The target is a BTB domain-containing protein from Mycenaceae, possibly just one domain of it.

Target sequence: MSSPPAKRQRTEDAPITRSEIWKRDGSVVLQAANTRFRVHWSILEQSSTVFRYMQALSRPADQPSVDGCPVVEISADPRDVEQLLNALYIPTFLSQKALPLPTVGSLIRLGRKYQFKDLFDSAVARLTDEYPITLEDFDAVRG

Starting nanobody, numbered sequentially along the chain: DVQLQASGGGSVQAGGSLRLSCVASQNISRFHVMGWYRQVPGSQRERVALIAPGLIMYAGSVEGRFTISRDNAKNSIYLQMNNLKPEDSAVYYCRAKSSGDYWGQGTQVTVSS

Here is the predicted structure of the unmutated complex.
């Protein structure tokens, strides 16, 4: 065997794992580093301008095959992606009375990066209302 | 007001490689999504690859063989095409989307068996 057909974008050889966030009827797979999440385009595009344009530009509207979910490579910490997806999929996630600061941070980082505007605004409001930290302070320390 | 210039097409034998370039007249950080499309005569343009900050998506027919990349400093995106097949022969177009929708001029790729 002279030439394996491996993808060359990844620099790590660690095994690919599936997140617990794996929707059986999902229409897209997000891959962050070595972690995959199977979710729905409709959920992502409803909440994110970036994903809305990605999905719209991915047409013409071919019917997806039974075998296929397209894979979107996402340059983000898989722990942050997990929190973002929890916020999108769990109706009471953002209703929690005390949302942990690391979770708020995840939502701020990814909400800004991928333009989940309403989620970002909610996370910033949580930061300033529940912690003595402004967005400016957060950016200066946590980046 | 936005211009996209695609280049790098040509003729190659099956199994060969080509690298396409698309240079924008404005800072590409202003676009939400950019990408490459291709069209054979008599068919609709089909999506080959899309790129946004921190997001990449490929058509299944090119995954593993093509690589899209972005260079903000050069206001450019690229398409590295490896292991080319005759069915990859097409005119390749770059596209950029913000509030507006912009297309570049095509560059011909011809892959002979």
């Amino acid at each position: 065997m002279s030439s394996p057909p491996a993808k060359r974008q990844r620099t790590e050889d660690a095994p690919i794992t599936r997140s617990e966030i794996w929707k059986r009827d999902g229409s897209v797979v997000l891959q962050a580093a070595n972690t995959r999440f199977r979710v729905h385009w409709s959920i992502l595009e409803q909440s994110s301008t970036v994903f809305r344009y990605m999905q719209a530009l991915s047409r013409p509207a071919d019917q997806p095959s039974v075998d296929g979910c397209p894979v979107v490579e996402i340059s983000a910490d898989p722990r942050d992606v997990e929190q973002l997806l929890n916020a999108l999929y769990i109706p009471t996630f953002l209703s929690q009375k005390a949302l942990p600061l690391p979770t708020v941070g995840s939502l701020i980082r990814l909400g800004r990066k991928y333009q989940f505007k309403d989620l970002f605004d909610s996370a910033v409001a949580r930061l300033t209302d529940e912690y003595p930290i402004t967005l400016e302070d957060f950016d200066a320390v946590r980046g | 007001d936005v211009q996209l210039q695609a280049s790098g097409g040509g003729s190659v034998q099956a199994g060969g490689s080509l690298r396409l370039s698309c240079v924008a007249s404005q800072n590409i950080s202003r676009f939400h999504v950019m990408g490459w499309y291709r069209q054979v005569p008599g068919s609709q343009r089909e999506r080959v690859a899309l790129i946004a900050p921190g997001l990449i998506m490929y058509a299944g027919s090119v995954e593993g063989r093509f690589t899209i990349s972005r260079d903000n400093a050069k206001n450019s995106i690229y398409l590295q095409m490896n292991n080319l097949k005759p069915e990859d022969s097409a005119v390749y177009y770059c596209r950029a989307k913000s509030s507006g929708d912009y297309w570049g001029q095509g560059t011909q790729v011809t892959v002979s068996s």

All structures here are computed models of the nanobody with its target, and the binding outcomes are predictions drawn from them, not measurements.

## Candidate 1

V33Y, I56K and M57L together are predicted to weaken binding sharply, so the starting nanobody remains the template. In the template, CDR1 Val33 rests against the target's helical Tyr53, Met54 and Leu57. In CDR2, Ile56 makes a backbone hydrogen bond with the target's strand at Glu73, while Met57 lies among target Trp41, Met54, Ser58, Pro70 and Val72. The candidate has no reliable binding position. Tyrosine may crowd the helix, or branched leucine may fit less well than flexible methionine.

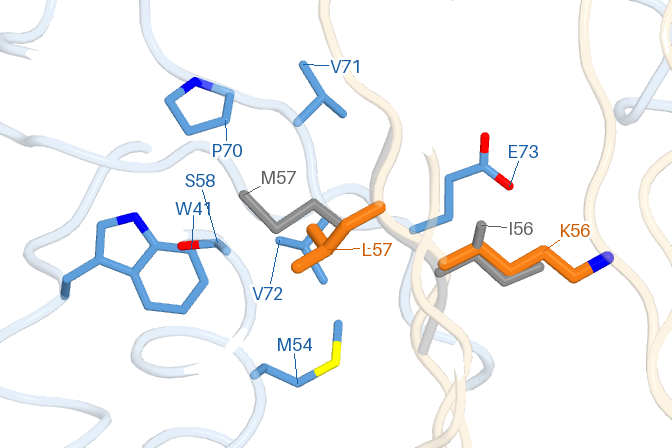
M57L and I56K overlaid on the template's pose near target Trp41, Met54, Val72 and Glu73, with old side chains gray, new ones orange and target residues blue. Throughout, dashed lines are the polar contacts of just the one model drawn; the text goes by what most predictions agree on, which may be fewer bonds.

## Candidate 2

With V33S, Y58D and R95S, predicted binding is much weaker. The serines shorten two side chains that touch target Leu57, plausibly leaving this hydrophobic residue poorly covered. Binder Tyr58 only grazes target Glu73, but aspartate there could bring like charges together. No dependable complex emerges to distinguish these explanations.

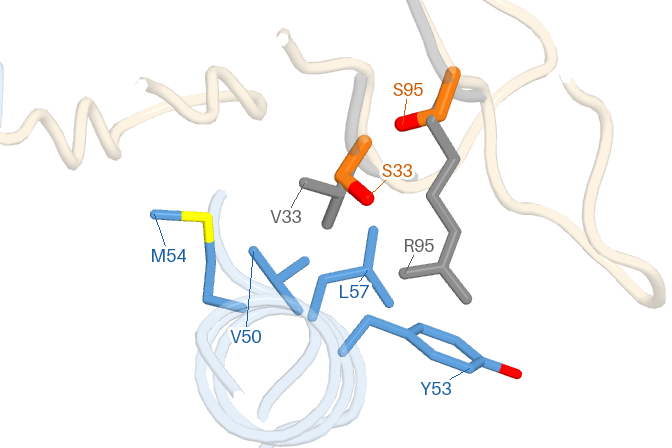
V33S and R95S overlaid on the template's pose beside target Tyr53, Met54 and Leu57.

## Candidate 3

L50F, G54S and L55F bring a large predicted loss of binding. In the template's CDR2, Leu50 meets target Met54, Leu57 and Ser58, and Leu55 nestles among target Phe51, Met54, Val72, Ile74 and Tyr114. Binder Gly54 hydrogen-bonds through its backbone to target Ser75 and Tyr114. The candidate's placement is uncertain, perhaps because rigid rings fit the leucine sites poorly, or because serine disfavors a backbone shape that glycine allows.

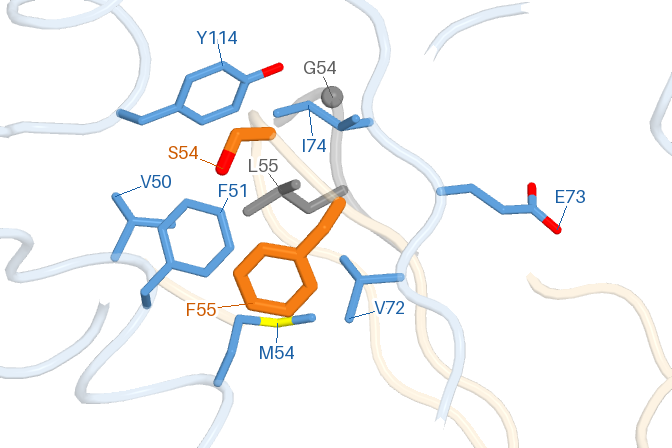
L55F and G54S overlaid on the template's pose near target Phe51, Val72, Ile74 and Tyr114.

## Candidate 4

Pairing M57H with K97F is predicted to weaken binding greatly, with no settled complex. Histidine puts a polar ring in methionine's largely hydrophobic site. In CDR3, phenylalanine replaces a flexible lysine lying against target Tyr53 and Leu57. A ring might seem suited to those neighbors, but its own effect cannot be separated from the histidine's.

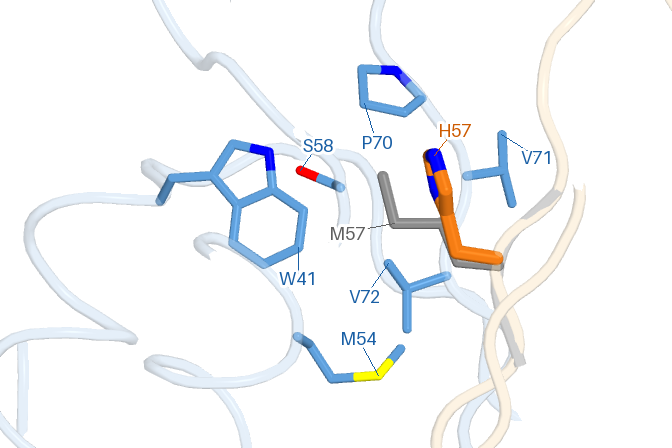
M57H overlaid on the template's pose among target Trp41, Met54, Pro70 and Val72.

## Candidate 5

Predicted binding falls steeply with L50V, I56R and M57E. Valine has less reach toward the target helix than Leu50, and glutamate brings charge to the site by target Trp41 and Val72, where shedding water would be costly. Arginine could in principle keep Ile56's backbone bond and attract target Glu73, but no trustworthy arrangement shows this.

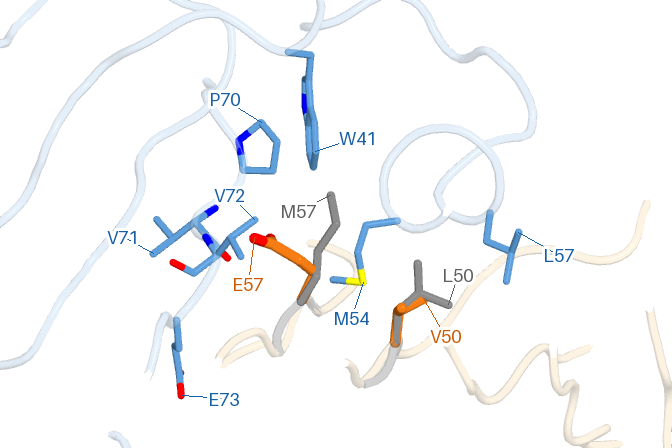
M57E and L50V overlaid on the template's pose near target Trp41, Met54, Leu57 and Val72.

## Candidate 6

The combination of V33I, I56N and Y58Q is predicted to weaken binding severely. Isoleucine adds just one carbon against the target helix, while the other substitutions put polar amides near target Glu73. Asparagine favors an extended strand less than isoleucine does, which might loosen the backbone pairing. The old contacts offer no clear cause, and the new ones are unresolved.

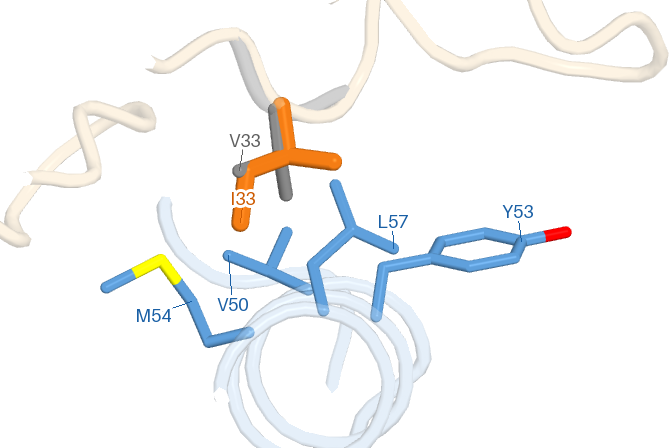
V33I overlaid on the template's pose against target Tyr53, Met54 and Leu57.

## Candidate 7

H32Y, V33Y and L55V are expected to weaken binding by a wide margin. Two tyrosines now occupy the CDR1 positions facing target Tyr53, and a shorter valine replaces the leucine that spans target Phe51 and Ile74. Crowding at one site or a gap at the other could explain why the nanobody finds no definite seat.

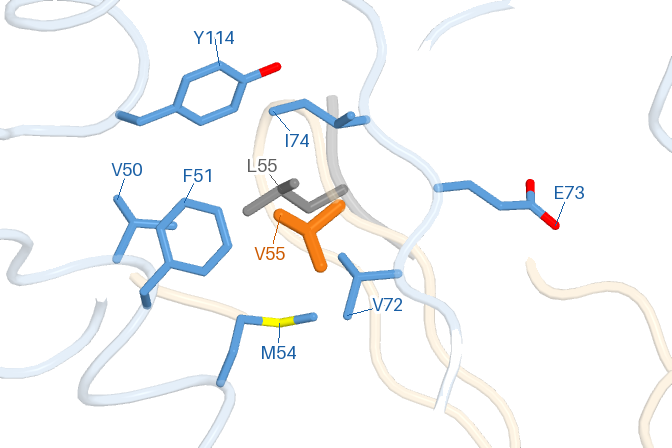
L55V overlaid on the template's pose among target Phe51, Val72, Ile74 and Tyr114.

## Candidate 8

For L50E with K97F, the prediction is far weaker binding. Both original residues touch target Leu57, and the candidate has no credible docking position. A carboxylate is probably a poor substitute for leucine against target Met54 and Leu57, although the phenylalanine may also contribute.

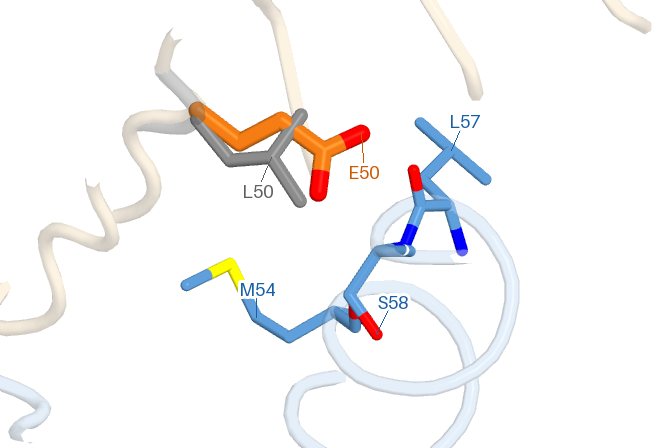
L50E overlaid on the template's pose beside target Met54, Leu57 and Ser58.

## Candidate 9

G54K plus L55V is predicted to weaken binding markedly, leaving the complex ill-defined. Lysine removes glycine's backbone freedom where the loop bonds to target Ser75, and adds positive charge near target Lys113. Valine keeps position 55 hydrophobic, but may be too short to fill leucine's pocket.

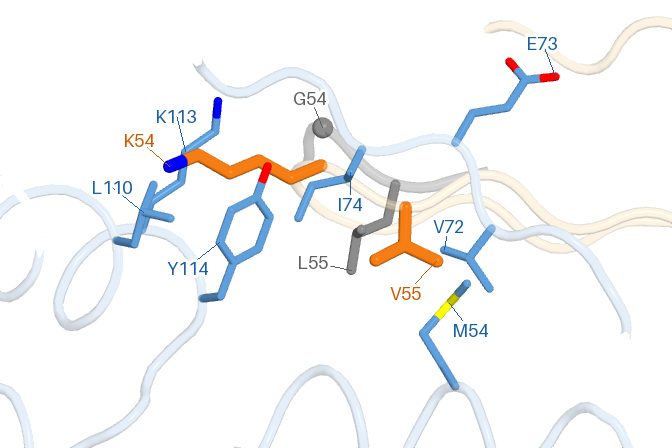
L55V and G54K overlaid on the template's pose near target Val72, Ile74, Lys113 and Tyr114.

## Candidate 10

Substituting G54S and L55E also causes a major drop in predicted binding. Glutamate would place a charge where leucine is enclosed by aromatic and aliphatic target residues, a likely reason that no stable arrangement appears. Because serine accompanies it, the need for glycine at 54 remains an inference. The template is still the starting nanobody.

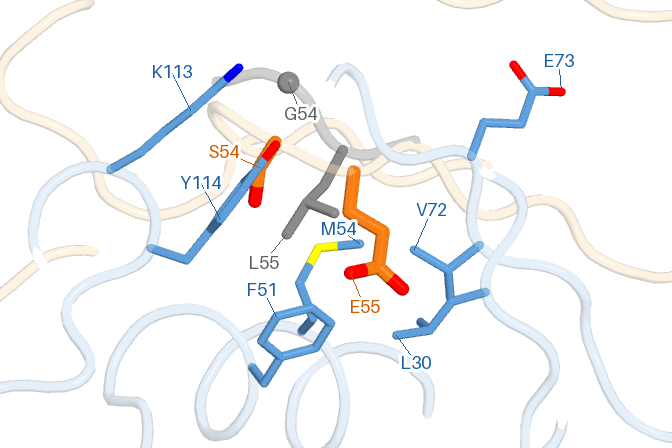
L55E and G54S overlaid on the template's pose near target Phe51, Met54, Val72 and Tyr114.

## Candidate 11

H32I with S99T is predicted to strengthen binding greatly. Binder His32 touches only target Tyr53, whereas Ile32 rests on both Tyr53 and Val50. In CDR3, Ser99 has no consistent contact, and Thr99 just brushes target Tyr53. Wider hydrophobic coverage of the helix by isoleucine is a plausible explanation, though neither substitution is tested alone. Both are carried forward in the new template.

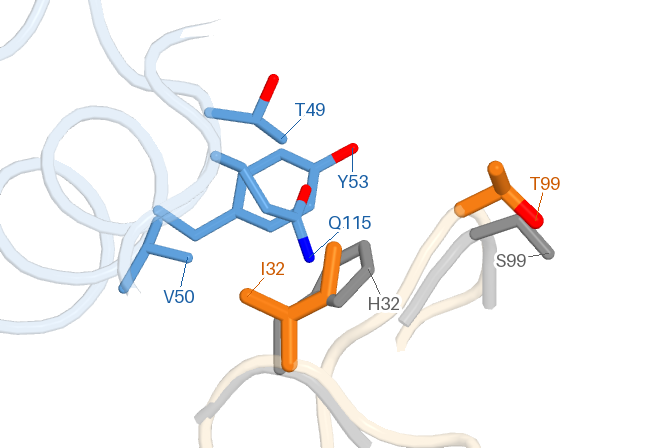
H32I and S99T beside target Thr49, Val50 and Tyr53.

## Candidate 12

Against this template, L50F, Y58R and R95K are predicted to weaken binding heavily. Arginine at 58 could complement target Glu73, and lysine preserves the charge at 95, though not arginine's shape against target Leu57. Phenylalanine may again be too bulky for the Leu50 site. With the binding position unresolved, all three are discarded.

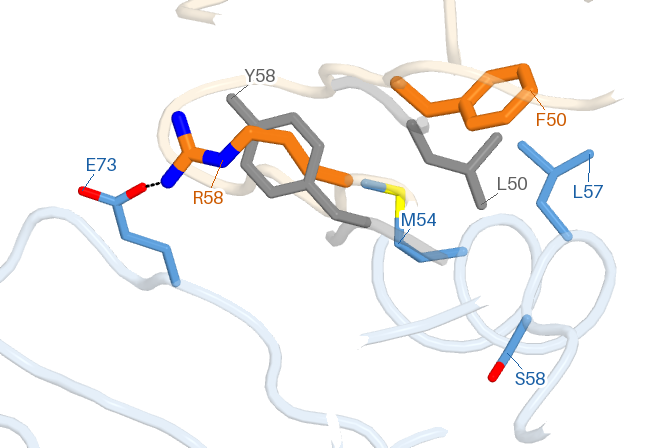
L50F and Y58R near target Met54, Leu57, Ser58 and Glu73.

## Candidate 13

Much weaker binding is predicted for G54E, I56V and S98T, and no convincing complex forms. Valine should suit the strand pairing with target Glu73, and binder Ser98 only skims target Tyr53, so those substitutions look mild. Suspicion falls on the loss of Gly54, which now accompanies poor outcomes with serine, lysine and glutamate alike.

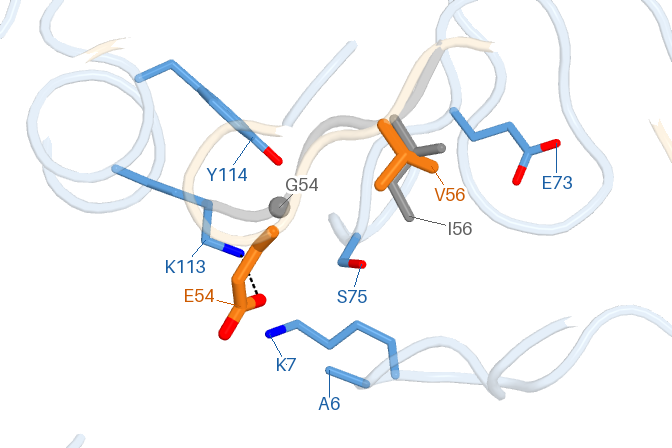
G54E and I56V near target Glu73, Ser75, Lys113 and Tyr114.

## Candidate 14

A52I and M57Y are predicted to weaken binding substantially. In the template, CDR2 Ala52 lightly touches target Val50 and Met54, and Met57 sits by target Trp41. The candidate docks differently: Ile52 meets target Phe138, while Tyr57 lies against target Phe120, Asp121 and Val124 and hydrogen-bonds to Asp121. The larger side chains may not fit the original site, and their new contacts do not appear to compensate.

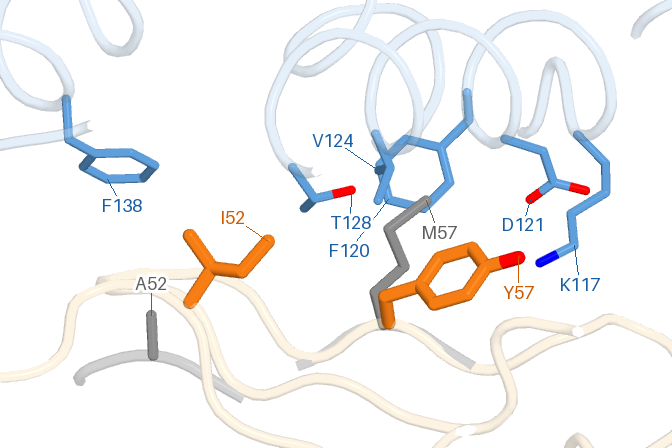
M57Y and A52I near target Phe120, Asp121, Val124 and Phe138, with the old binder overlaid on the new pose.

## Candidate 15

With L55G and A59V, predicted binding deteriorates sharply and the nanobody's placement becomes unclear. Binder Ala59 makes only glancing contact with the target's loop residue Asp62. Glycine at 55, by contrast, removes the entire side chain from the pocket between target Phe51 and Ile74, making it the likelier cause.

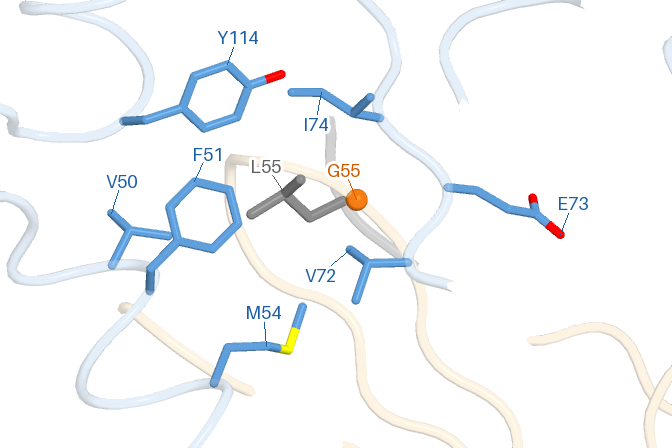
L55G overlaid on the template's pose among target Phe51, Val72, Ile74 and Tyr114.

## Candidate 16

V33I, L50N and K97L are predicted to weaken binding considerably. All three original residues touch target Leu57, so its surroundings change at once. Asparagine is close to leucine in size but polar, and isoleucine may overfill the space beside the helix. No reliable new contacts show which matters more.

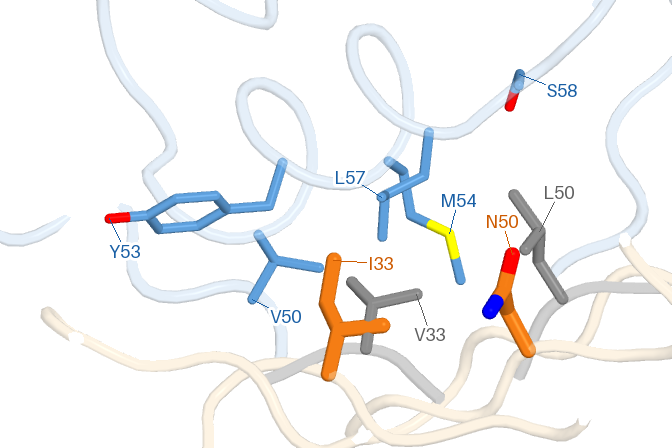
V33I and L50N beside target Tyr53, Met54, Leu57 and Ser58.

## Candidate 17

R30I, P53S and K97A together are predicted to strengthen binding. In CDR2, Pro53 only brushes target Lys113 and Tyr114, whereas Ser53 hydrogen-bonds to the backbone of Lys113. Ala97 keeps lysine's contact with target Leu57 but gives up Tyr53, which now hydrogen-bonds to the backbone of binder Ser98. The smaller residue may let CDR3 settle closer.

Binder Gly54 loses its bond to target Tyr114, and CDR1 position 30 has no lasting contact before or after. The new hydrogen bonds may account for the gain, but credit belongs to the set, and all three substitutions enter the template.

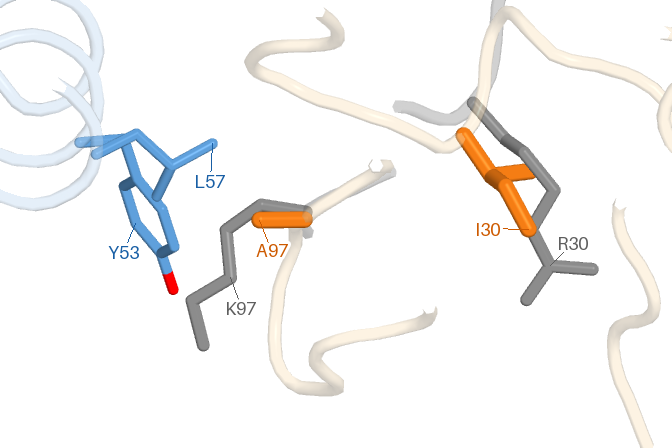
K97A and R30I, shown with target Tyr53 and Leu57.

## Candidate 18

I32L with M57T is predicted to weaken binding drastically, so the template is kept. Leucine branches differently from the isoleucine lying on target Val50 and Tyr53. Threonine is shorter and more polar than methionine, and probably cannot span target Trp41, Pro70 and Val72. The complex is too uncertain to show either effect directly.

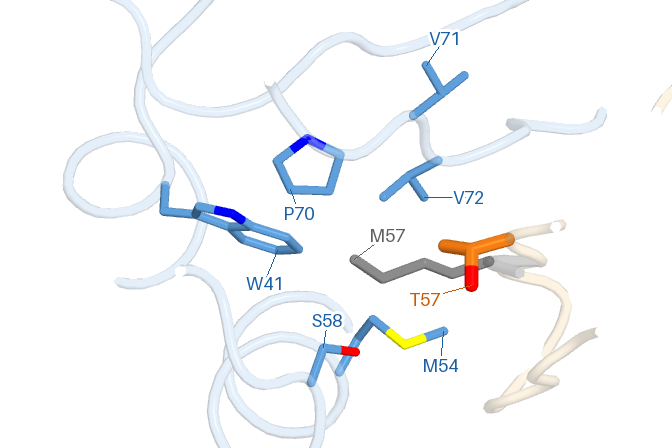
M57T among target Trp41, Ser58, Pro70 and Val72.

## The resulting nanobody

Candidate 17 is the best design overall, carrying R30I, H32I, P53S, K97A and S99T. Its interface is modeled with confidence, and it is predicted to bind far more strongly than the starting nanobody.

Final sequence: DVQLQASGGGSVQAGGSLRLSCVASQNISIFIVMGWYRQVPGSQRERVALIASGLIMYAGSVEGRFTISRDNAKNSIYLQMNNLKPEDSAVYYCRAASTGDYWGQGTQVTVSS

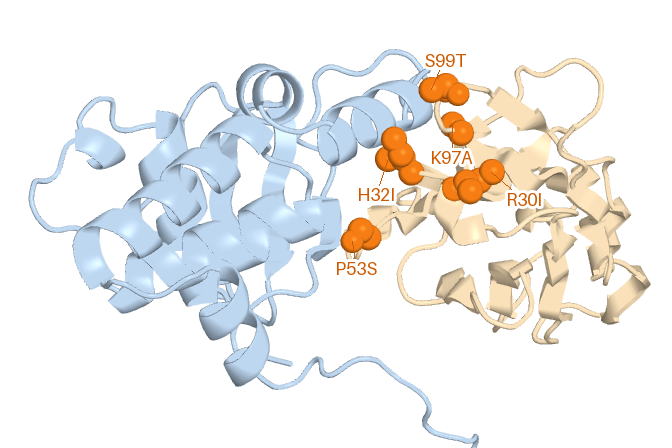
The whole final complex, with the target pale blue, the binder pale orange and side chains that differ from the start as orange spheres.

## What this target wants

The predictions favor a closely fitted hydrophobic core built on CDR2. Binder Leu55 fills the pocket around target Phe51, Val72 and Ile74, flexible Met57 reaches target Trp41 and Pro70, and Leu50 covers target Met54 and Leu57. Binder Gly54 and Ile56 pair through their backbones with target Ser75 and Glu73. Every candidate altering one of these five positions fares much worse, although always with other substitutions present.

Along the target helix, the predictions favor compact aliphatic side chains: binder Ile32 against Val50 and Tyr53, Val33 against Tyr53, Met54 and Leu57, and Ala97 against Leu57. Binder Arg95 also touches target Leu57, and framework Tyr37 hydrogen-bonds to its backbone. At the rim, the favored design has a small polar Ser53 bonding to target Lys113, and the Ser98 backbone bonding to target Tyr53. Binder Glu63 remains close to target Glu73, a possible repulsion that no candidate tests.

The predictions argue against charge or polarity in the core, bulky rings at binder positions 33, 50, 55 and 57, shortening the core side chains, and replacing Gly54. They favor preserving that center and refining the contacts around its edge.